Researcher: The target is a DUF3363 domain-containing protein from Pseudomonadota, and the binder is a 63-residue minibinder.

Target sequence: LATLRRRELDAVGEKLSAETGLSHVKAQIGEHVAGTVRQRLTLSSGRFAMIDDGLGFQLVPWSLDLERKLGQHVAGVAKDGGGIEWAIGRKRDLGI

Starting binder: MSRREIIQRFRDSVREFRDSILYDAENPEDNGGEIYTPEIVREMLRIFLIPILKRLRALLAAA

The predicted pose of the binder on its target:
């Protein structure tokens, strides 16, 4: 399962790299992800966002936090389980 | 890509990111009512700068 998702993401990343001239850089757990939400990608492995910082891009799982962020700048940290903890979109509550 | 082009892309990217975050902080109705404290703005800029500086260094070393 994870191997098939990885293959699909690698193939899409290579295609996007050829199209943009930017390097596909994978986000590891604890690494920072930031840039413009350039595209929403619907792949057989799931939905992903292309995050483009102008020098490279990352492909990360799409989430509800990104719902209104297409074309906008976002910043977050990669978590265990493949998601991103986005620093924007915080609600006003005790869990800042 | 030349060193000059790499540096120019870096400068453009930092400016665009900063301007976008400041716009969102000043215009909550355009961001769905999200609250951007100065601490959040500072954190977002830090999260952006760390990886893009690494990319800049790598691209310049290869150029």
């Amino acid at each position: 399962l994870a191997t098939l998702r990885r293959r699909e993401l690698d193939a899409v990343g290579e295609k996007l790299s050829a199209e943009t001239g930017l390097s596909h850089v994978k986000a590891q757990i604890g690494e920072h992800v930031a840039g413009t939400v350039r595209q929403r990608l619907t792949l057989s492995s799931g939905r992903f966002a292309m995050i483009d910082d102008g020098l490279g891009f990352q492909l990360v799982p799409w989430s509800l936090d990104l719902e209104r962020k297409l074309g906008q700048h976002v910043a977050g940290v990669a978590k265990d389980g493949g998601g991103i903890e986005w620093a924007i979109g915080r609600k006003r509550d005790l869990g800042i | 890509m030349s060193r000059r082009e790499i540096i120019q892309r870096f400068r453009d990217s930092v400016r665009e990111f900063r301007d976008s975050i400041l716009y969102d902080a000043e215009n909550p109705e355009d961001n769905g009512g999200e609250i951007y404290t100065p601490e959040i703005v500072r954190e977002m800029l830090r999260i952006f700068l760390i990886p893009i500086l690494k990319r800049l260094r790598a691209l310049l070393a290869a150029a």

Where is the site?

Modeller: It spans target strands around H32 and H73, plus target loops carrying D53, L55, R68, K69 and A87 to R92. The binder meets it with two helices and their connecting loop. Every structure and outcome here is computed rather than measured.

Researcher: The binder's R55, in helix 2, forms a salt bridge with target D53, hydrogen bonds to target Q58 and lies against target V25 and L55. Does R55Y reduce affinity?

Modeller: Yes, predicted affinity falls sharply, and the mutant cannot be placed reliably. Tyrosine probably cannot replace a flexible, positive side chain beside an aspartate. The starting design remains the running best.

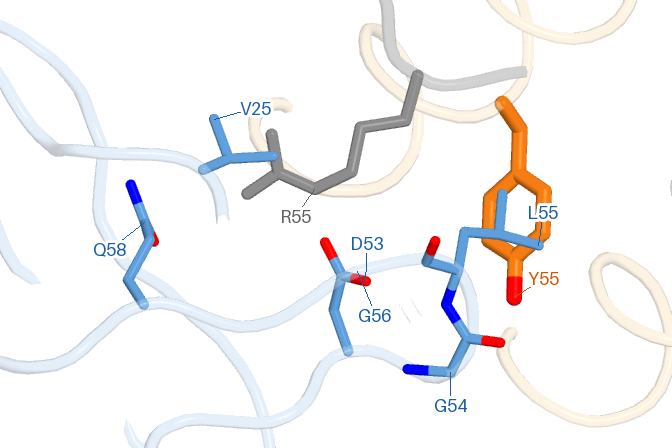
R55Y overlaid on the earlier pose near target V25, D53, L55 and Q58, with the old side chain gray, the new one orange and target residues blue. The close-ups each come from a single predicted structure, whose polar contacts are dashed; the text follows the consensus of the predictions, so the two can differ.

Researcher: G32, in the binder's loop, only grazes target R68. Where does G32N land relative to the running best?

Modeller: Above it in the predictions, so it is kept. The asparagine rests against target R68 and hydrogen bonds to its backbone and to target Q72, while binder F17 gains contact with target A34. The amide likely anchors the loop as glycine cannot.

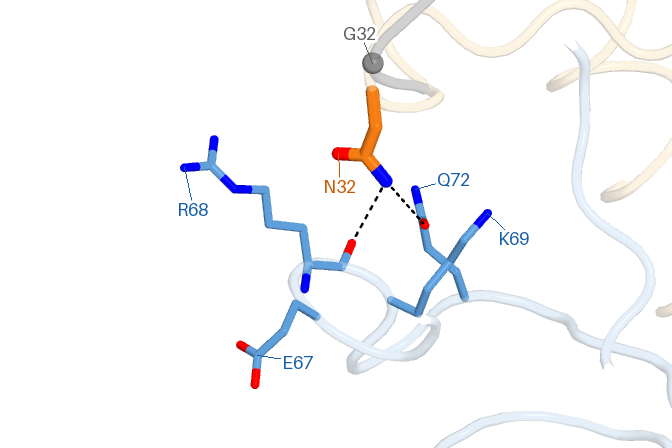
G32N with target R68, K69 and Q72.

Researcher: Binder R9, in helix 1, brushes target L22, G54 and L55, and the loop's G33 makes a backbone hydrogen bond with target R92. Do R9M and G33F together weaken the interaction?

Modeller: Yes, the modelled interaction weakens, and both are dropped. The methionine contacts target L55, but the phenylalanine finds no lasting partner, and the loop loses its bonds to target R92 and G89. The loop may need glycine's flexibility, though neither mutation is tested alone.

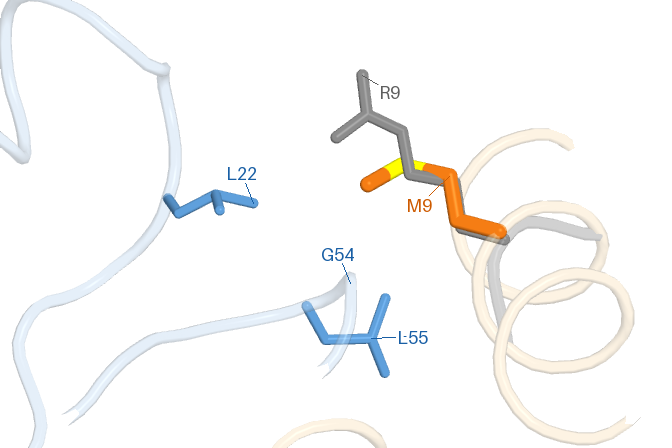
R9M with target L22, G54 and L55.

Researcher: Binder I6, in helix 1, just reaches target L55. Will the target be bound less tightly after I6A?

Modeller: Yes, less tightly by prediction, so I6 stays. Alanine makes similarly faint contact. Binder R55 gains a bond to target Q58, but binder F17 leaves target A34 and binder N32 loses its bond to target R68. The effect may be indirect.

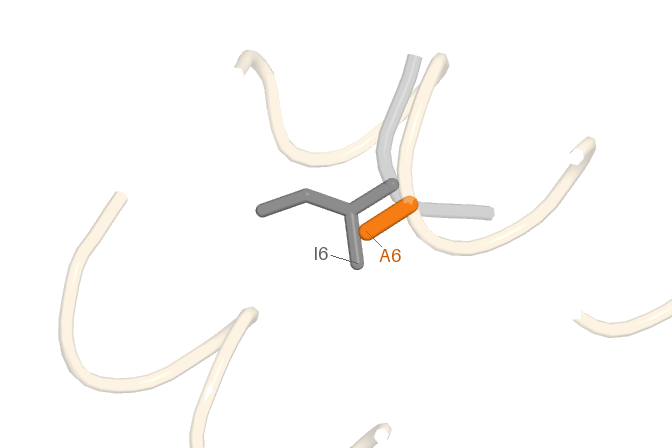
I6A, with no target residue near enough to show.

Researcher: Binder V14 and D24, in helix 1, have no stable target contact. Does V14T with D24N reduce affinity?

Modeller: No, predicted affinity increases, and both carry forward. Binder N24 and S20 now hydrogen bond to target Q72, and binder E16 trades target H73 for target T36 and R38, while binder F17 loses some packing. The new amide may help, but its share is not isolated.

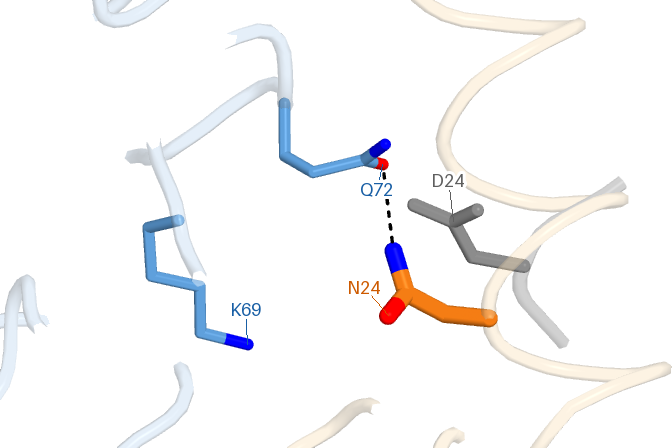
D24N with target K69 and Q72.

Researcher: The binder's loop residue E34 forms a salt bridge with target K69, as binder R55 does with target D53. Where does E34M with R55V land?

Modeller: Far below the running best in the predictions, so both are discarded. No reliable binding arrangement emerges. Replacing charged partners with hydrophobic ones is a plausible cause, though either mutation could dominate.

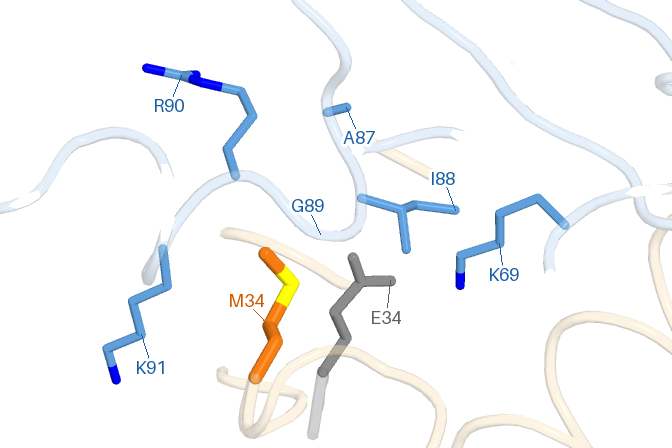
E34M with target K69 and A87 to K91.

Researcher: In binder helix 2, I40 skims target A87 and R90, and P51 sits against target H32. Do I40T and P51A weaken the interaction?

Modeller: No, the computed interaction tightens, making this the running best. The threonine skims target I88 and G89, and the alanine still meets target H32. Helix 1 gains packing against target A34, L55 and H73, while binder E16 and S20 give up their recent polar contacts. Removing proline may regularize helix 2, but the threonine could also contribute.

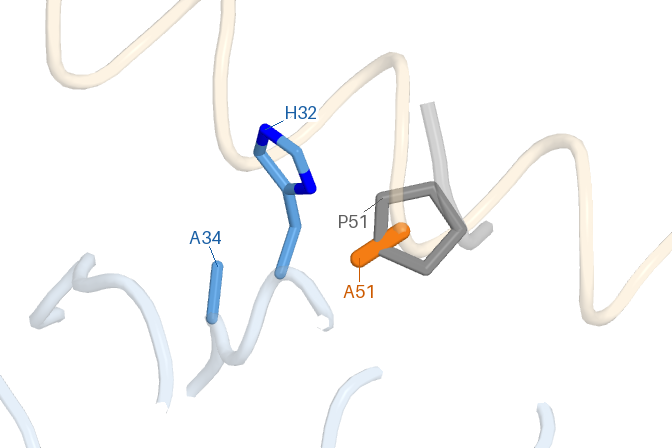
P51A with target H32 and A34.

Researcher: Binder R3, in helix 1, has no lasting target contact, while binder N32 holds target R68. Will the target be bound less tightly after R3A and N32G?

Modeller: Yes, weaker binding is expected, so neither is kept. Neither new residue engages the target, and binder F10 leaves target L55. Losing the amide is the likelier cause, since G32N helps on its own.

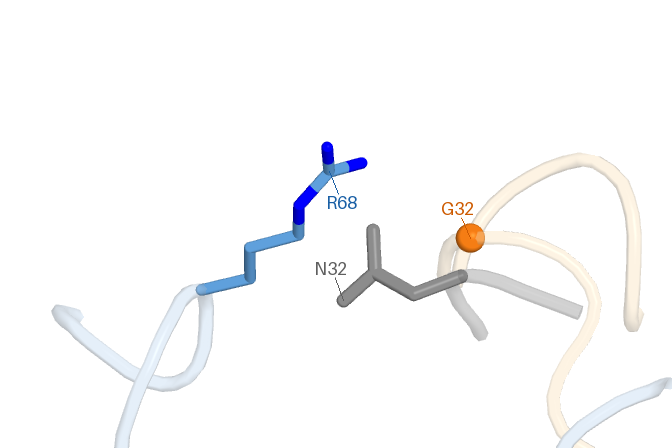
N32G with target R68.

Researcher: Binder L53, in helix 2, makes no persistent target contact. Does L53R reduce affinity?

Modeller: No, predicted affinity seems steady. Arginine finds no target partner either, which probably explains the indifference. The running best keeps leucine.

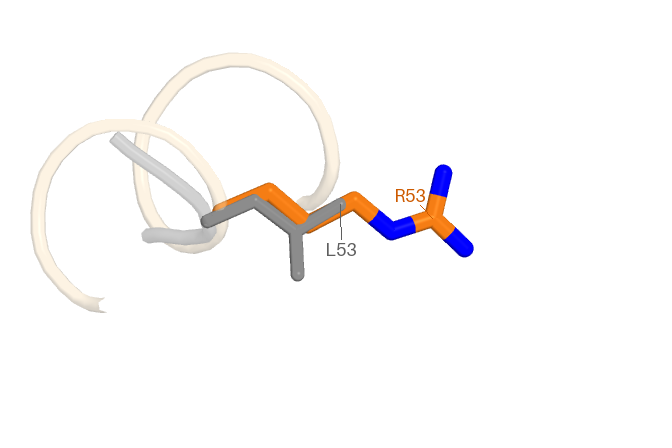
L53R, with no target residue near enough to show.

Researcher: In binder helix 1, E16 lies against target H73 and I21 grazes it. Where does E16A with I21F land?

Modeller: Far below the running best by prediction, so both are dropped. Alanine scarcely reaches target H73, phenylalanine has no stable contact, and binder F17 loses target G35 and V74. Together they may unsettle the helix's fit against the strands.

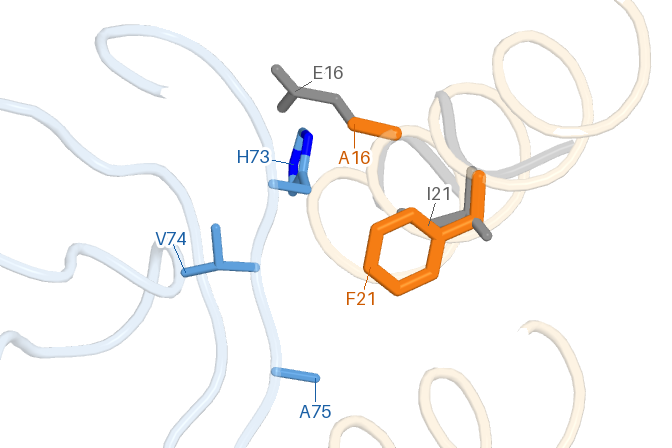
I21F and E16A with target H73, V74 and A75.

Researcher: In binder helix 2, R46 brushes target H32 and K54 forms a salt bridge with target E31. Do R46G and K54R weaken the interaction?

Modeller: No, the modelled interaction is essentially unaffected, and the running best stands. Glycine loses a marginal contact, while the new arginine rests against target E31 and preserves the bridge. Either positive side chain seems to serve there.

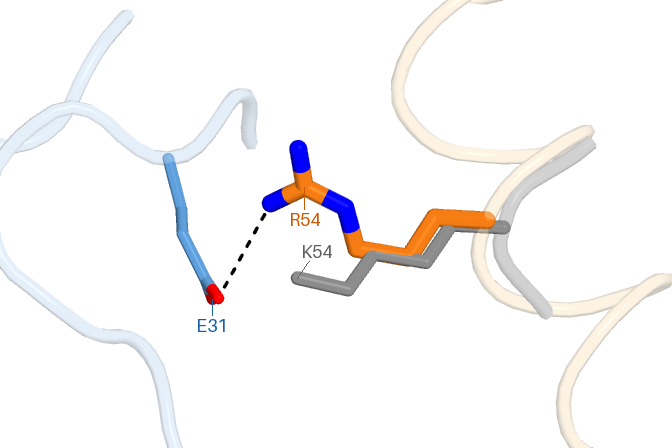
K54R with target E31.

Researcher: Binder F48, in helix 2, rests on target A34. Will the target be bound less tightly after F48Y?

Modeller: No, about equally tightly in the predictions, so F48 stays. Tyrosine keeps that contact and hydrogen bonds to the backbone of target D53, while binder S13 loses its bond there and binder R55 gains one to target Q58. These changes may roughly cancel.

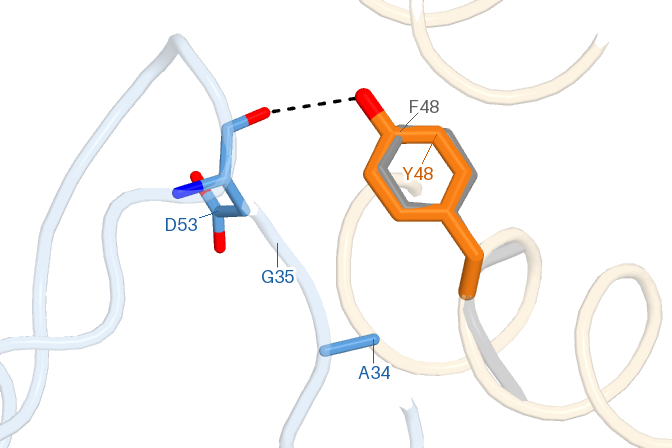
F48Y with target A34, G35 and D53.

Researcher: Binder Q8, in helix 1, has no regular target partner, and L59, in helix 2, leans on target L55. Does Q8R with L59S reduce affinity?

Modeller: No, computed affinity increases, and both carry forward. The arginine has no stable target contact, the serine only grazes target L55, and binder F10 loses its packing there. The contacts do not explain the gain.

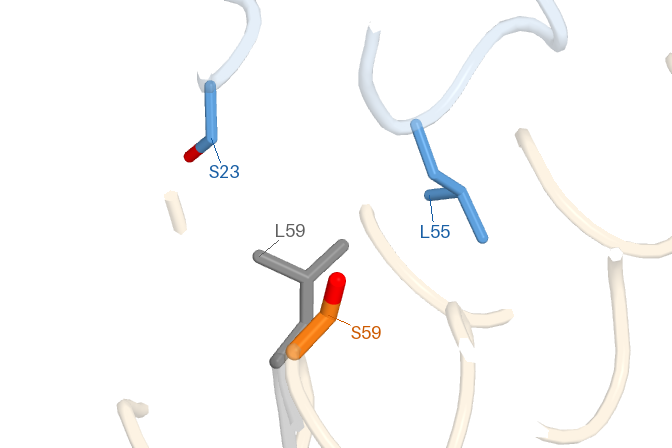
L59S with target S23 and L55.

Researcher: The binder's loop residue I35 bonds backbone to backbone with target R90, and L56, in helix 2, brushes target L55. Where does I35D with L56Y land?

Modeller: Below the running best in the predictions, so neither stays. Tyrosine still brushes target L55, but aspartate loses the backbone bond, and binder E34 and Y36 lose contacts with target G89. The loop may be disturbed despite the favorable charge near target arginines, though the tyrosine could share the blame.

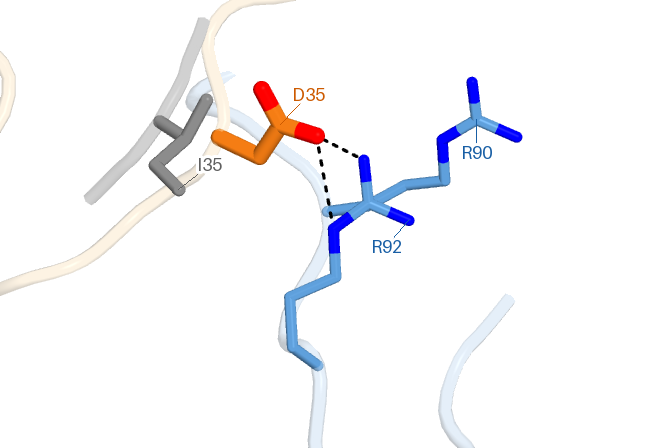
I35D with target R90 and R92.

Researcher: Binder R55 still pairs with target D53 and lies along target V25 and L55. Does R55Q weaken the interaction?

Modeller: Yes, the predicted interaction weakens, so arginine stays. Glutamine hydrogen bonds to target D53 and touches target L55, but lacks the salt bridge and the contact with target V25. Helix 1 gains polar contacts while its F17 loses packing. As with tyrosine, losing arginine's charge and reach probably matters.

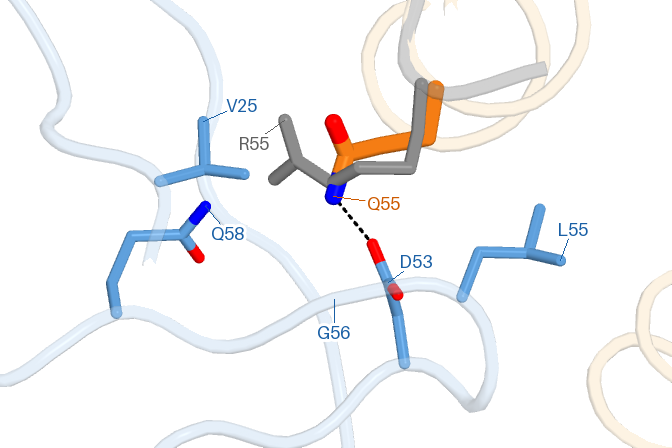
R55Q with target V25, D53, L55 and Q58.

Researcher: Binder I35 holds target R90 through its backbone. Will the target be bound less tightly after I35E?

Modeller: Yes, less tightly as modelled, so isoleucine remains. The backbone bond survives, leaving no explanation in the contacts. Since both mutants with an acid here fare worse, a branched hydrophobic side chain may support the loop better.

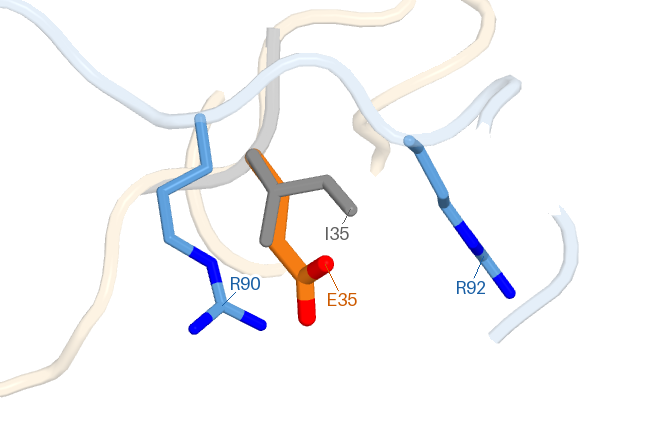
I35E with target R90 and R92.

Researcher: Binder F48 sets its ring against target A34. Does F48L reduce affinity?

Modeller: Yes, predicted affinity decreases, and the mutation is dropped. Leucine still touches target A34, but binder M44 loses target V74, while binder I47 and A51 gain target V77 and V33 respectively. With tyrosine tolerated, an aromatic ring probably seats the helix better.

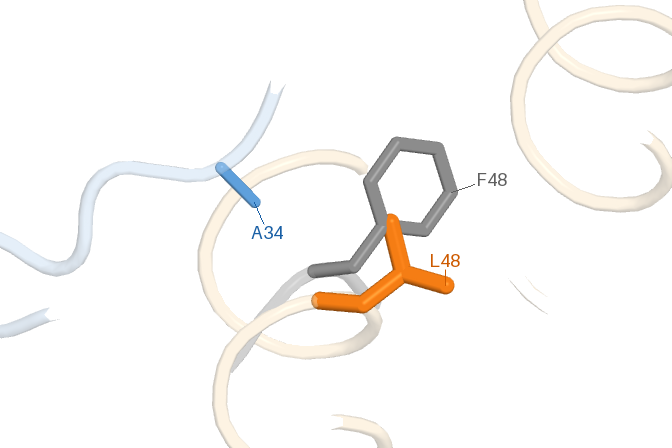
F48L with target A34.

Researcher: Which design is best overall?

Modeller: The one carrying Q8R, V14T, D24N, G32N, I40T, P51A and L59S. It is predicted to bind far better than the start, with a confidently modelled interface.

Its sequence: MSRREIIRRFRDSTREFRDSILYNAENPEDNNGEIYTPETVREMLRIFLIAILKRLRASLAAA

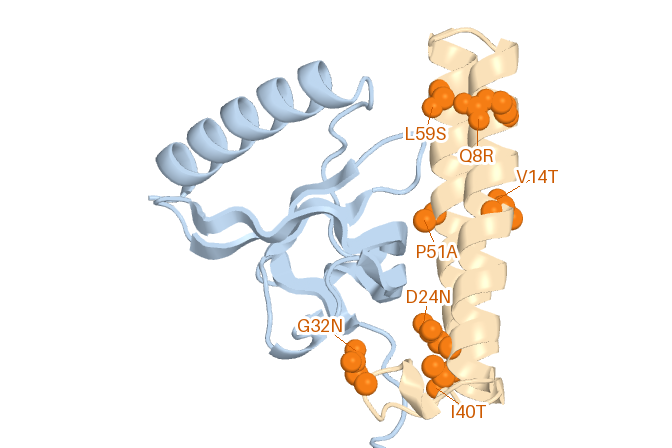
The whole final complex, target pale blue and binder pale orange, with side chains that differ from the start as orange spheres.

Researcher: What does this target want from a binder?

Modeller: Judging by single mutations, the predictions favor arginine at binder position 55 facing target D53, an aromatic ring at 48 over target A34, asparagine at 32 beside target R68, and isoleucine at 6 and 35. Paired mutations less directly support keeping binder G33 and E34 by the target loops, E16 and I21 near target H73, and a positive charge at 54 opposite target E31. Binder F17, M44 and I47 supply hydrophobic packing on the strands, though they are untested. The predictions favor avoiding neutral replacements at binder 55, acids at 35, leucine at 48 and, less certainly, bulky rings at 21 and 33.